The target was a bifunctional (p)ppGpp synthetase/guanosine-3',5'-bis(diphosphate) 3'-pyrophosphohydrolase, possibly represented here by a single domain. Enzymes of this family make and break down the nucleotide signal of the bacterial stringent response. The site was a surface of helices and adjoining loops, and the binder was a nanobody. All structures and binding effects described here were computed, and none was checked by experiment.

Target sequence: MSTLERAIVVATRAHEGQYDKGGAAYILHPLRVMMQVSTPEQRIVAVLHDVIEDTPLTLSDLAREGFTLKILAALLALSRRDGESYEDFVVRLGCDPLARTVKMADLADNSDLSRIACPGPADLARLARYRQASAYLQALA

Starting nanobody: QVQLVESGGGLVQAGGSLRLSCAASGFTFSEAIMYWYRQAPGKEREWVAAIYIPTGSTEYADSVKGRFTISRDNAKNTVYLQMNSLKPEDTAVYYCYVVTYGRYWGQGTQVTVSA

Predicted complex (target, then binder):
């Protein structure tokens, strides 16, 4: 049976060598999102939430690690499809309560301007989109 | 168009067995998470069992563990629920449900367990 510790190990290994826009190790983002949520299931989903999109690991690999089907369903919901608009993606993931909670924490972390040295117009436009998505998801809760 | 068609419901005496089938189409079956839910009269819909199609990993509600078995036949794009040792409390409409990139319900099949 999967544990939070196992999820942290899997995510850390999967994201090794990846960096964010600011040059920090990418794993710090999932870890911060994990710390923003409270239940073990929420934390497992949070720390793994970018693994399917950003690493070679698959949902089947996570199933073989012993993560529950509830966790796998939430991770699938948090994975944007090719050709899916951001709005459609947010509406779709909002139908999963676990994914919704994690995405709100993810949006909060992605909206933190203090980690962007010189925010420009593109950064501010992205923040507006994130605030709109967060408001939508919060209204569903 | 996603379709989930349940069959195999009916009337059975307590202690008996039934096998439900859910024939699926209109999505990539081999990537899906498939579920059985049930809804008794006047009650909320409750989860019964789940299977992750790619690996065959299964999970069960505590109330059915050891009595119900979910399985798949990938060649037929079909999920089954084998229900053994049925009790009157198992009387409900049973729904097939799929999570893929979308979420879809079947129409349901009635299971009635008489005392």

Residues are numbered sequentially along each chain, without an antibody numbering scheme. On the target, Leu59, Ala63, Leu69, Leu72, Ala73 and Leu76 formed a nonpolar helical patch, with Ser60 and Thr68 alongside and the charged Arg64, Arg81, Arg92 and Asp96 nearby. The nanobody met this surface with Ile33 in CDR1, Tyr52, Thr55 and Glu59 in CDR2, and Tyr101 and Arg103 in CDR3. Each trial made one substitution in the reference, meaning the best design up to that point, and was compared with it.

The first trial was Val99Leu, in CDR3, and the prediction was that it greatly weakened binding. Valine had only grazed the target's Ala73 and Leu76. Leucine is also nonpolar but reaches farther, and with it no reliable binding arrangement emerged. A light contact need not mean there is room to grow, and this position may already have been full. The starting design remained the reference.

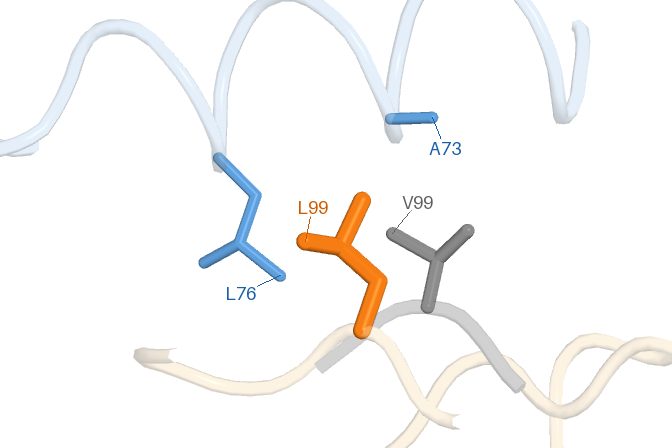
Val99Leu near the target's Ala73 and Leu76, with the old side chain in gray, the new one in orange and target residues in blue. Dashes in these pictures mark polar contacts in a single prediction; the discussion ignores those that don't recur across predictions.

What Arg103Asp did to predicted binding in the second trial was reduce it sharply. This CDR3 arginine had rested against the target's Asp96 and formed a salt bridge with it. The variant could not be placed on the target with confidence. Aspartate is shorter and carries the same charge as Asp96, so the substitution probably exchanged an attraction for a repulsion. Arg103 was retained.

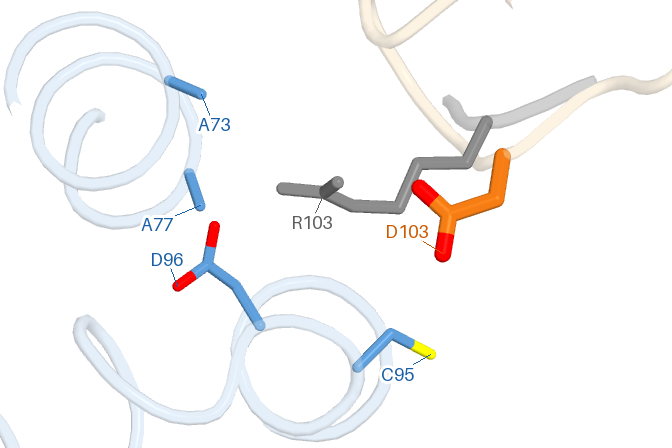
Arg103Asp, laid onto the earlier design's pose, with the target's Ala73, Ala77, Cys95 and Asp96.

In the third trial, the model indicated that Thr55Val strengthened the interface. Threonine at this CDR2 position had lain against the target's Ser60, and valine kept that contact while also reaching Arg64. The two side chains have nearly the same shape, with a methyl in valine replacing the hydroxyl. That hydroxyl had shown no hydrogen bond to the target, so a fully nonpolar group plausibly sat more comfortably here, perhaps against the hydrocarbon part of the arginine. The Val55 design became the reference.

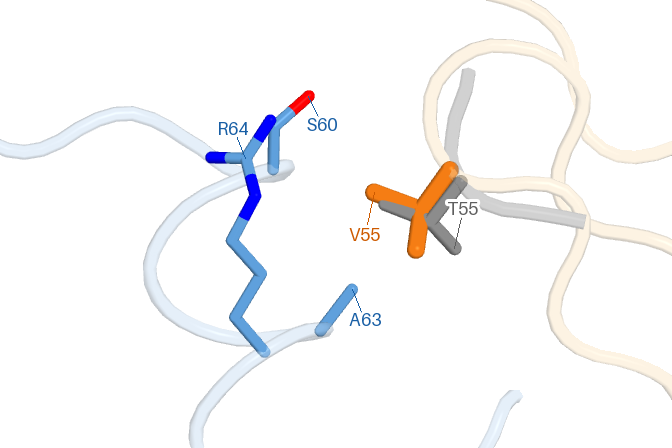
Thr55Val beside the target's Ser60, Ala63 and Arg64.

The fourth trial repeated Val99Leu, now with Val55 present, and modelled binding strength seemed far lower than for the reference. This time there was a structure to inspect. Leucine had given up valine's light contacts with Ala73 and Leu76 and merely brushed the target's Asp96. The binder's Tyr101 lost Leu76, Val55 lost Arg64, and Arg103 shifted its packing from Asp96 to Cys95. Changes in both CDR2 and CDR3 suggested that the larger side chain had nudged the whole nanobody out of place. Val99 stayed.

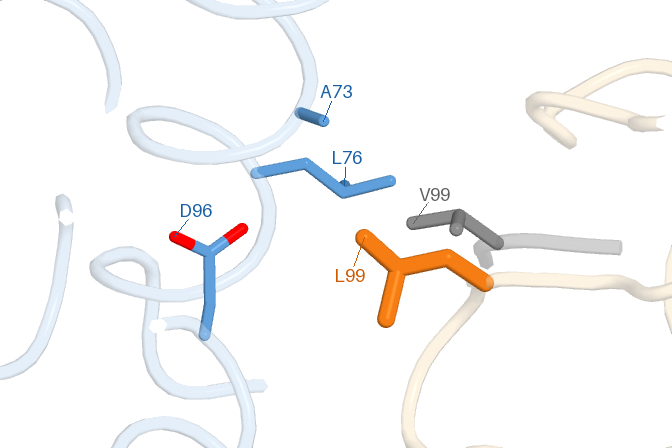
Val99Leu with the target's Ala73, Leu76 and Asp96.

Under Glu59Arg, the fifth trial, interaction with the target was predicted to be strongly disfavoured. The CDR2 glutamate had packed against the target's Thr68 and Leu69 and made a hydrogen bond to the Leu69 backbone. A carboxylate is a good acceptor for a backbone NH, whereas arginine's bulkier, positive head is a donor. Losing the acceptor may explain why the variant found no dependable pose, and the substitution was dropped.

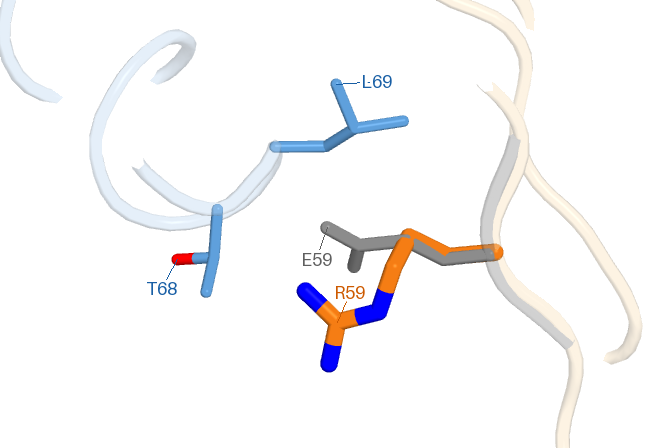
Arginine replacing the binder's Glu59, overlaid on the earlier design's pose next to the target's Thr68 and Leu69.

For Ser57Lys, in the sixth trial, the computed affinity was improved. Serine at this CDR2 position had scarcely reached the target's Leu69, while lysine settled against it. No salt bridge appeared, so the gain probably came from the lysine's methylene chain, which can cover a nonpolar neighbour while leaving its charged tip in water. Lys57 joined Val55 in the reference.

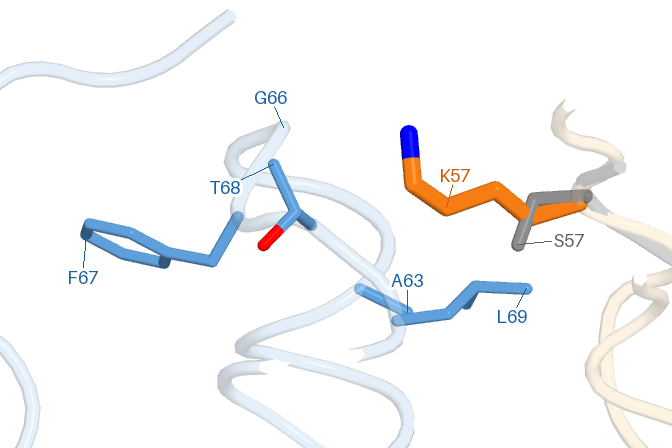
Ser57Lys with the target's Ala63, Gly66, Phe67, Thr68 and Leu69.

The seventh trial introduced Val99Tyr, and the computed estimate was that binding weakened greatly. In place of valine's slight touch on Ala73 and Leu76, tyrosine lay against the target's Ala77, Arg92, Cys95 and Asp96 and hydrogen-bonded to the Arg92 backbone. The binder's Arg103 also gained a hydrogen bond to the Cys95 backbone. However, Tyr52 came away from the target's Leu69 and Leu72, and Tyr101 from Leu76. As with leucine, extra bulk seemed to displace the binder from the nonpolar patch, a cost that the new local contacts apparently could not repay. The reference was unchanged.

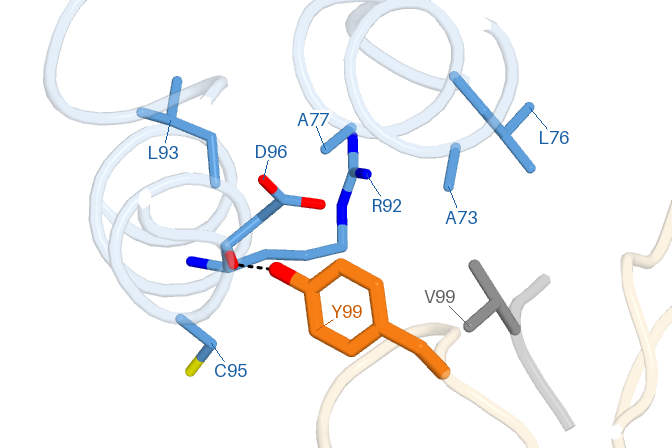
Val99Tyr among the target's Ala73, Leu76, Ala77, Arg92, Leu93, Cys95 and Asp96.

The effect of Tyr52Thr, in the eighth trial, was a steep fall in predicted binding. The CDR2 tyrosine had spanned the target's Leu59, Ser60, Ala63, Leu69 and Leu72, of which threonine held only Leu69. The binder's Pro54 moved against the target's Leu59 and Ser60, and Val99 closed on Ala73. Meanwhile Lys57 lost Leu69, and Glu59 lost both its Thr68 contact and its backbone hydrogen bond. The broad ring therefore appeared to cover the patch and to help position the rest of CDR2. Tyr52 was kept.

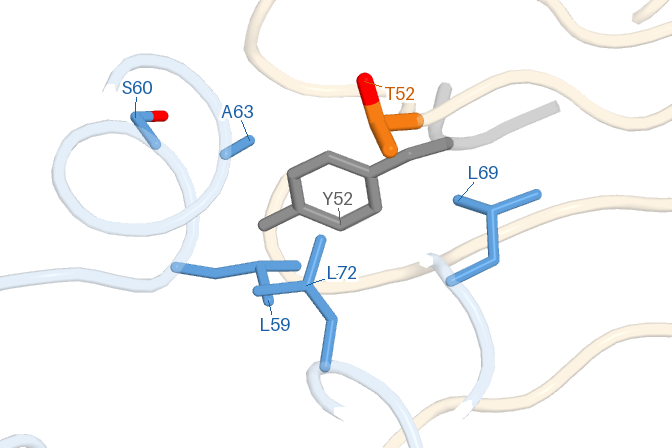
Tyr52Thr against the target's Leu59, Ser60, Ala63, Leu69 and Leu72.

According to the model, Gly102Ala left the interface essentially intact in the ninth trial. Both glycine and alanine made only glancing contact with the target's Arg92. This part of CDR3 evidently tolerated a methyl group without finding a use for it, and the reference kept its glycine.

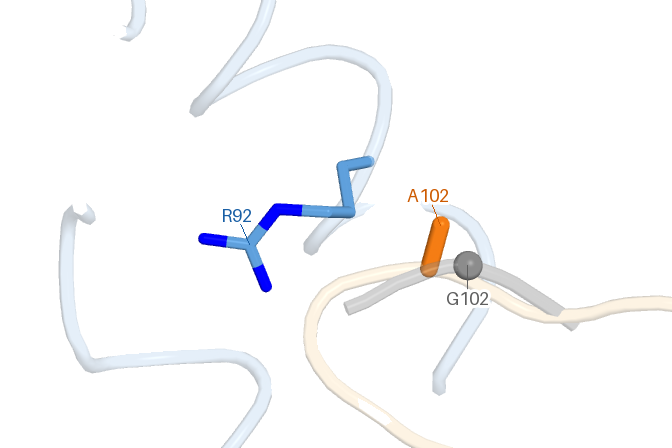
Gly102Ala near the target's Arg92.

With Ile33Val, the tenth trial, predicted binding strength was much lower than for the reference. The CDR1 isoleucine had nestled against the target's Leu72 and Ala73, and the valine variant gave no trustworthy pose. Valine keeps the branching and nonpolar character but is a carbon shorter, which suggested that isoleucine's reach into the patch mattered. Ile33 remained.

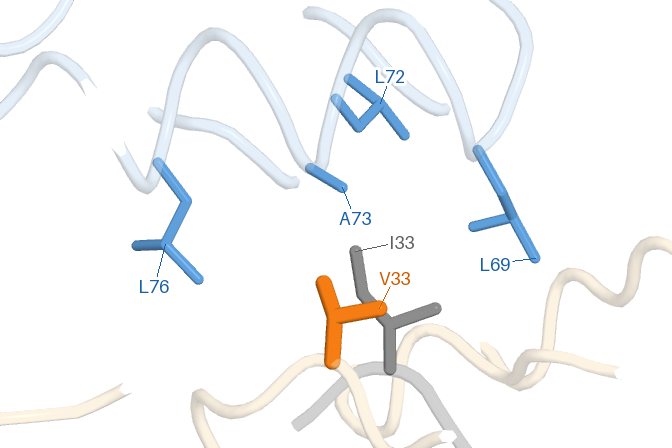
Ile33Val facing the target's Leu69, Leu72, Ala73 and Leu76.

Under Tyr52His, in the eleventh trial, the interaction was expected to be heavily disfavoured. Histidine preserved an aromatic ring where tyrosine had covered the target's Leu59, Ser60, Ala63, Leu69 and Leu72, yet the model could not settle on a complex. Its ring is smaller and more polar, so aromaticity alone seemed insufficient on this leucine-rich surface. The reference stood.

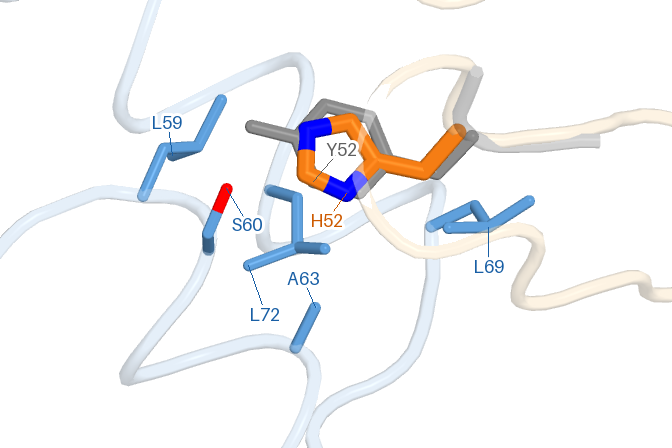
Tyr52His with the target's Leu59, Ser60, Ala63, Leu69 and Leu72.

Computed affinity for Glu59Met, the twelfth trial, was severely compromised. Methionine is close to glutamate in length and might in principle have lain along the target's Thr68 and Leu69, but no convincing placement was found. Like arginine, it lacks a strong acceptor for the Leu69 backbone. The two results together pointed to the carboxylate as the important feature, and Glu59 was retained.

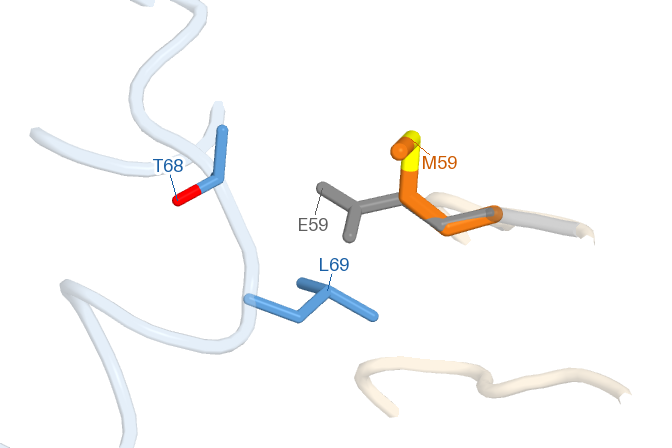
Methionine replacing the binder's Glu59, laid onto the earlier design's pose beside the target's Thr68 and Leu69.

The thirteenth trial was Phe29Asp, in CDR1, and the prediction was that it strengthened binding. Phenylalanine had made no consistent contact with the target, whereas aspartate formed a salt bridge with Arg81. The binder's nearby Glu31 also came to rest against the target's Leu59 and Leu76, suggesting that the loop had resettled. Either the charge pair or that rearrangement could have supplied the gain, since they arrived together. Asp29 was carried forward with Val55 and Lys57.

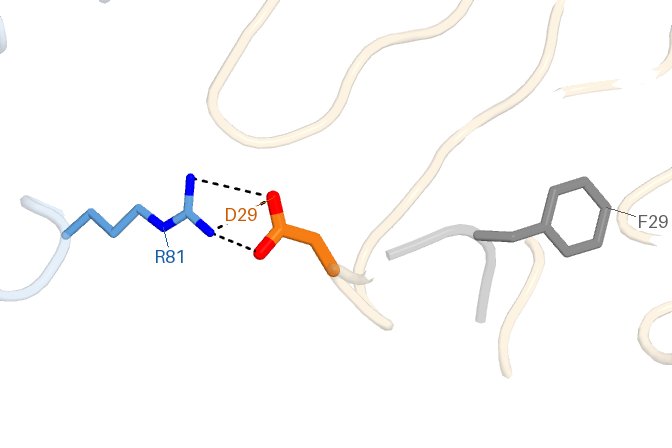
Phe29Asp and the target's Arg81, with the old binder laid onto the new pose.

What Tyr52Gln did in the fourteenth trial was cut predicted binding substantially. In the current reference, tyrosine added hydrogen bonds to the side chain and backbone of the target's Ser60 to its earlier packing. Glutamine kept the side-chain bond and contact with Ala63 and Leu69, but lost the backbone bond and the packing on the target's Leu59 and Leu72. The binder's Glu31 left Leu76 and hydrogen-bonded to both parts of Ser60, while Val55 gained Ala63. Ser60 thus still had polar partners, which implicated the lost nonpolar coverage. The substitution was not adopted.

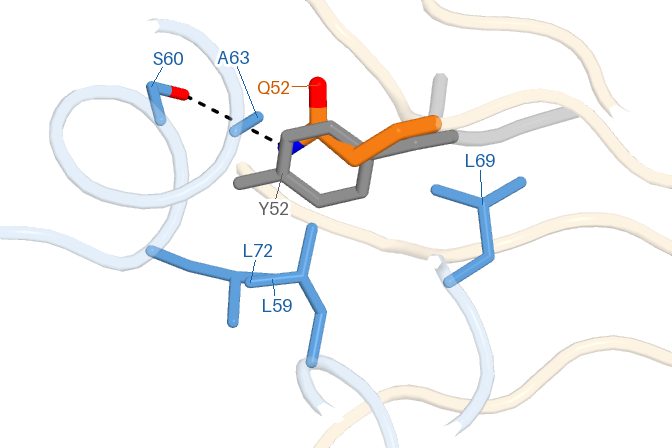
Tyr52Gln beside the target's Leu59, Ser60, Ala63, Leu69 and Leu72.

In the fifteenth trial, modelling showed Tyr52Asn greatly weakening the interface. The shorter amide only skimmed the target's Leu59, Ala63 and Leu69, with neither tyrosine's Leu72 contact nor its hydrogen bonds to Ser60. Again the binder's Glu31 traded Leu76 for bonds to Ser60, and Val55 met Ala63. Threonine, histidine, glutamine and asparagine all offer less nonpolar surface than tyrosine, the simplest explanation for their shared result. Tyr52 stayed in the reference.

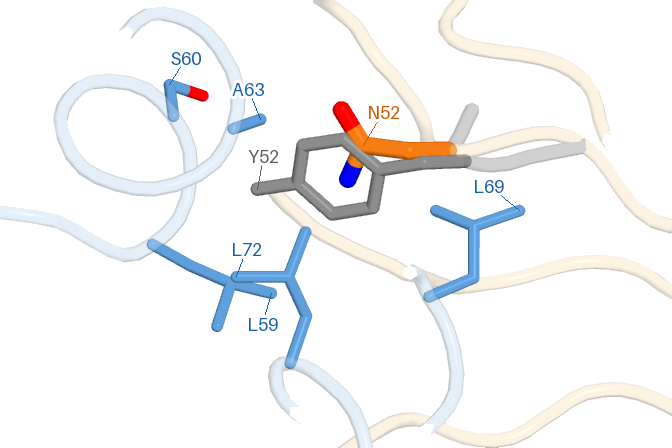
Tyr52Asn near the target's Leu59, Ser60, Ala63, Leu69 and Leu72.

The sixteenth trial returned to Ile33Val, now with Asp29 present, and computed binding strength seemed lower than for the reference, though less drastically than before. Isoleucine had touched the target's Leu69, Leu72 and Ala73, while valine reached only Leu69. This supported the inference that the extra carbon filled useful space, and Ile33 was kept.

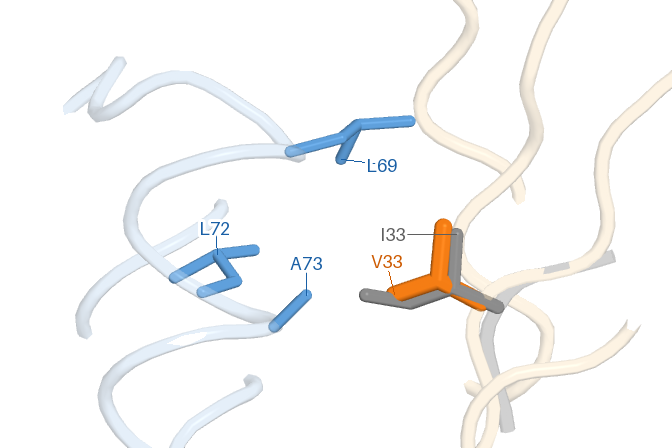
Ile33Val against the target's Leu69, Leu72 and Ala73.

The best design overall carried Phe29Asp, Thr55Val and Ser57Lys. It was predicted to bind far better than the starting nanobody, and its interface was modelled with confidence.

Final nanobody: QVQLVESGGGLVQAGGSLRLSCAASGFTDSEAIMYWYRQAPGKEREWVAAIYIPVGKTEYADSVKGRFTISRDNAKNTVYLQMNSLKPEDTAVYYCYVVTYGRYWGQGTQVTVSA

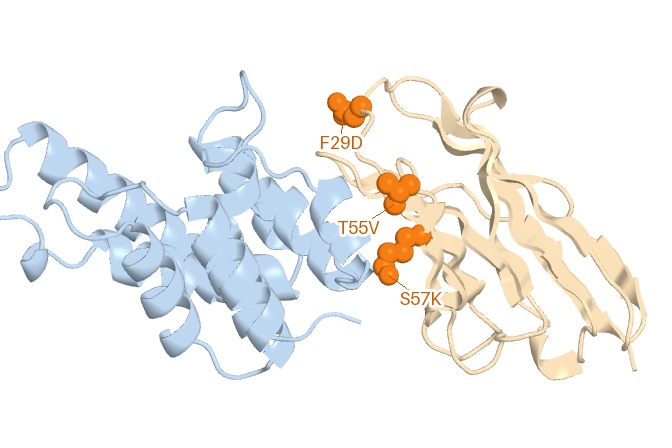
The whole final complex, with the target in pale blue, the binder in pale orange and the side chains changed by Phe29Asp, Thr55Val and Ser57Lys as orange spheres.

For this target, the predictions favoured close coverage of the leucine-rich helical patch. That called for a large aromatic side chain at binder position 52, where tyrosine could also hydrogen-bond to the target's Ser60, and for the full length of isoleucine at 33. Valine at 55 and the long chain of lysine at 57 extended the packing, the latter over Ala63 and Leu69 in the final model. The binder's Tyr101 lay against Leu76, Arg81 and Arg92 and bonded to Arg92 through its own backbone, although no substitution tested its importance.

Around the patch, the predictions favoured matched polar partners: glutamate at binder position 59 for the target's Leu69 backbone, arginine at 103 for Asp96, and aspartate at 29 for Arg81. Position 102 accepted either glycine or alanine. The changes to avoid were a smaller, more polar residue at 52, a shorter one at 33, loss of the carboxylate at 59, a negative charge at 103, and enlargement of Val99, even when the larger side chain made new contacts of its own.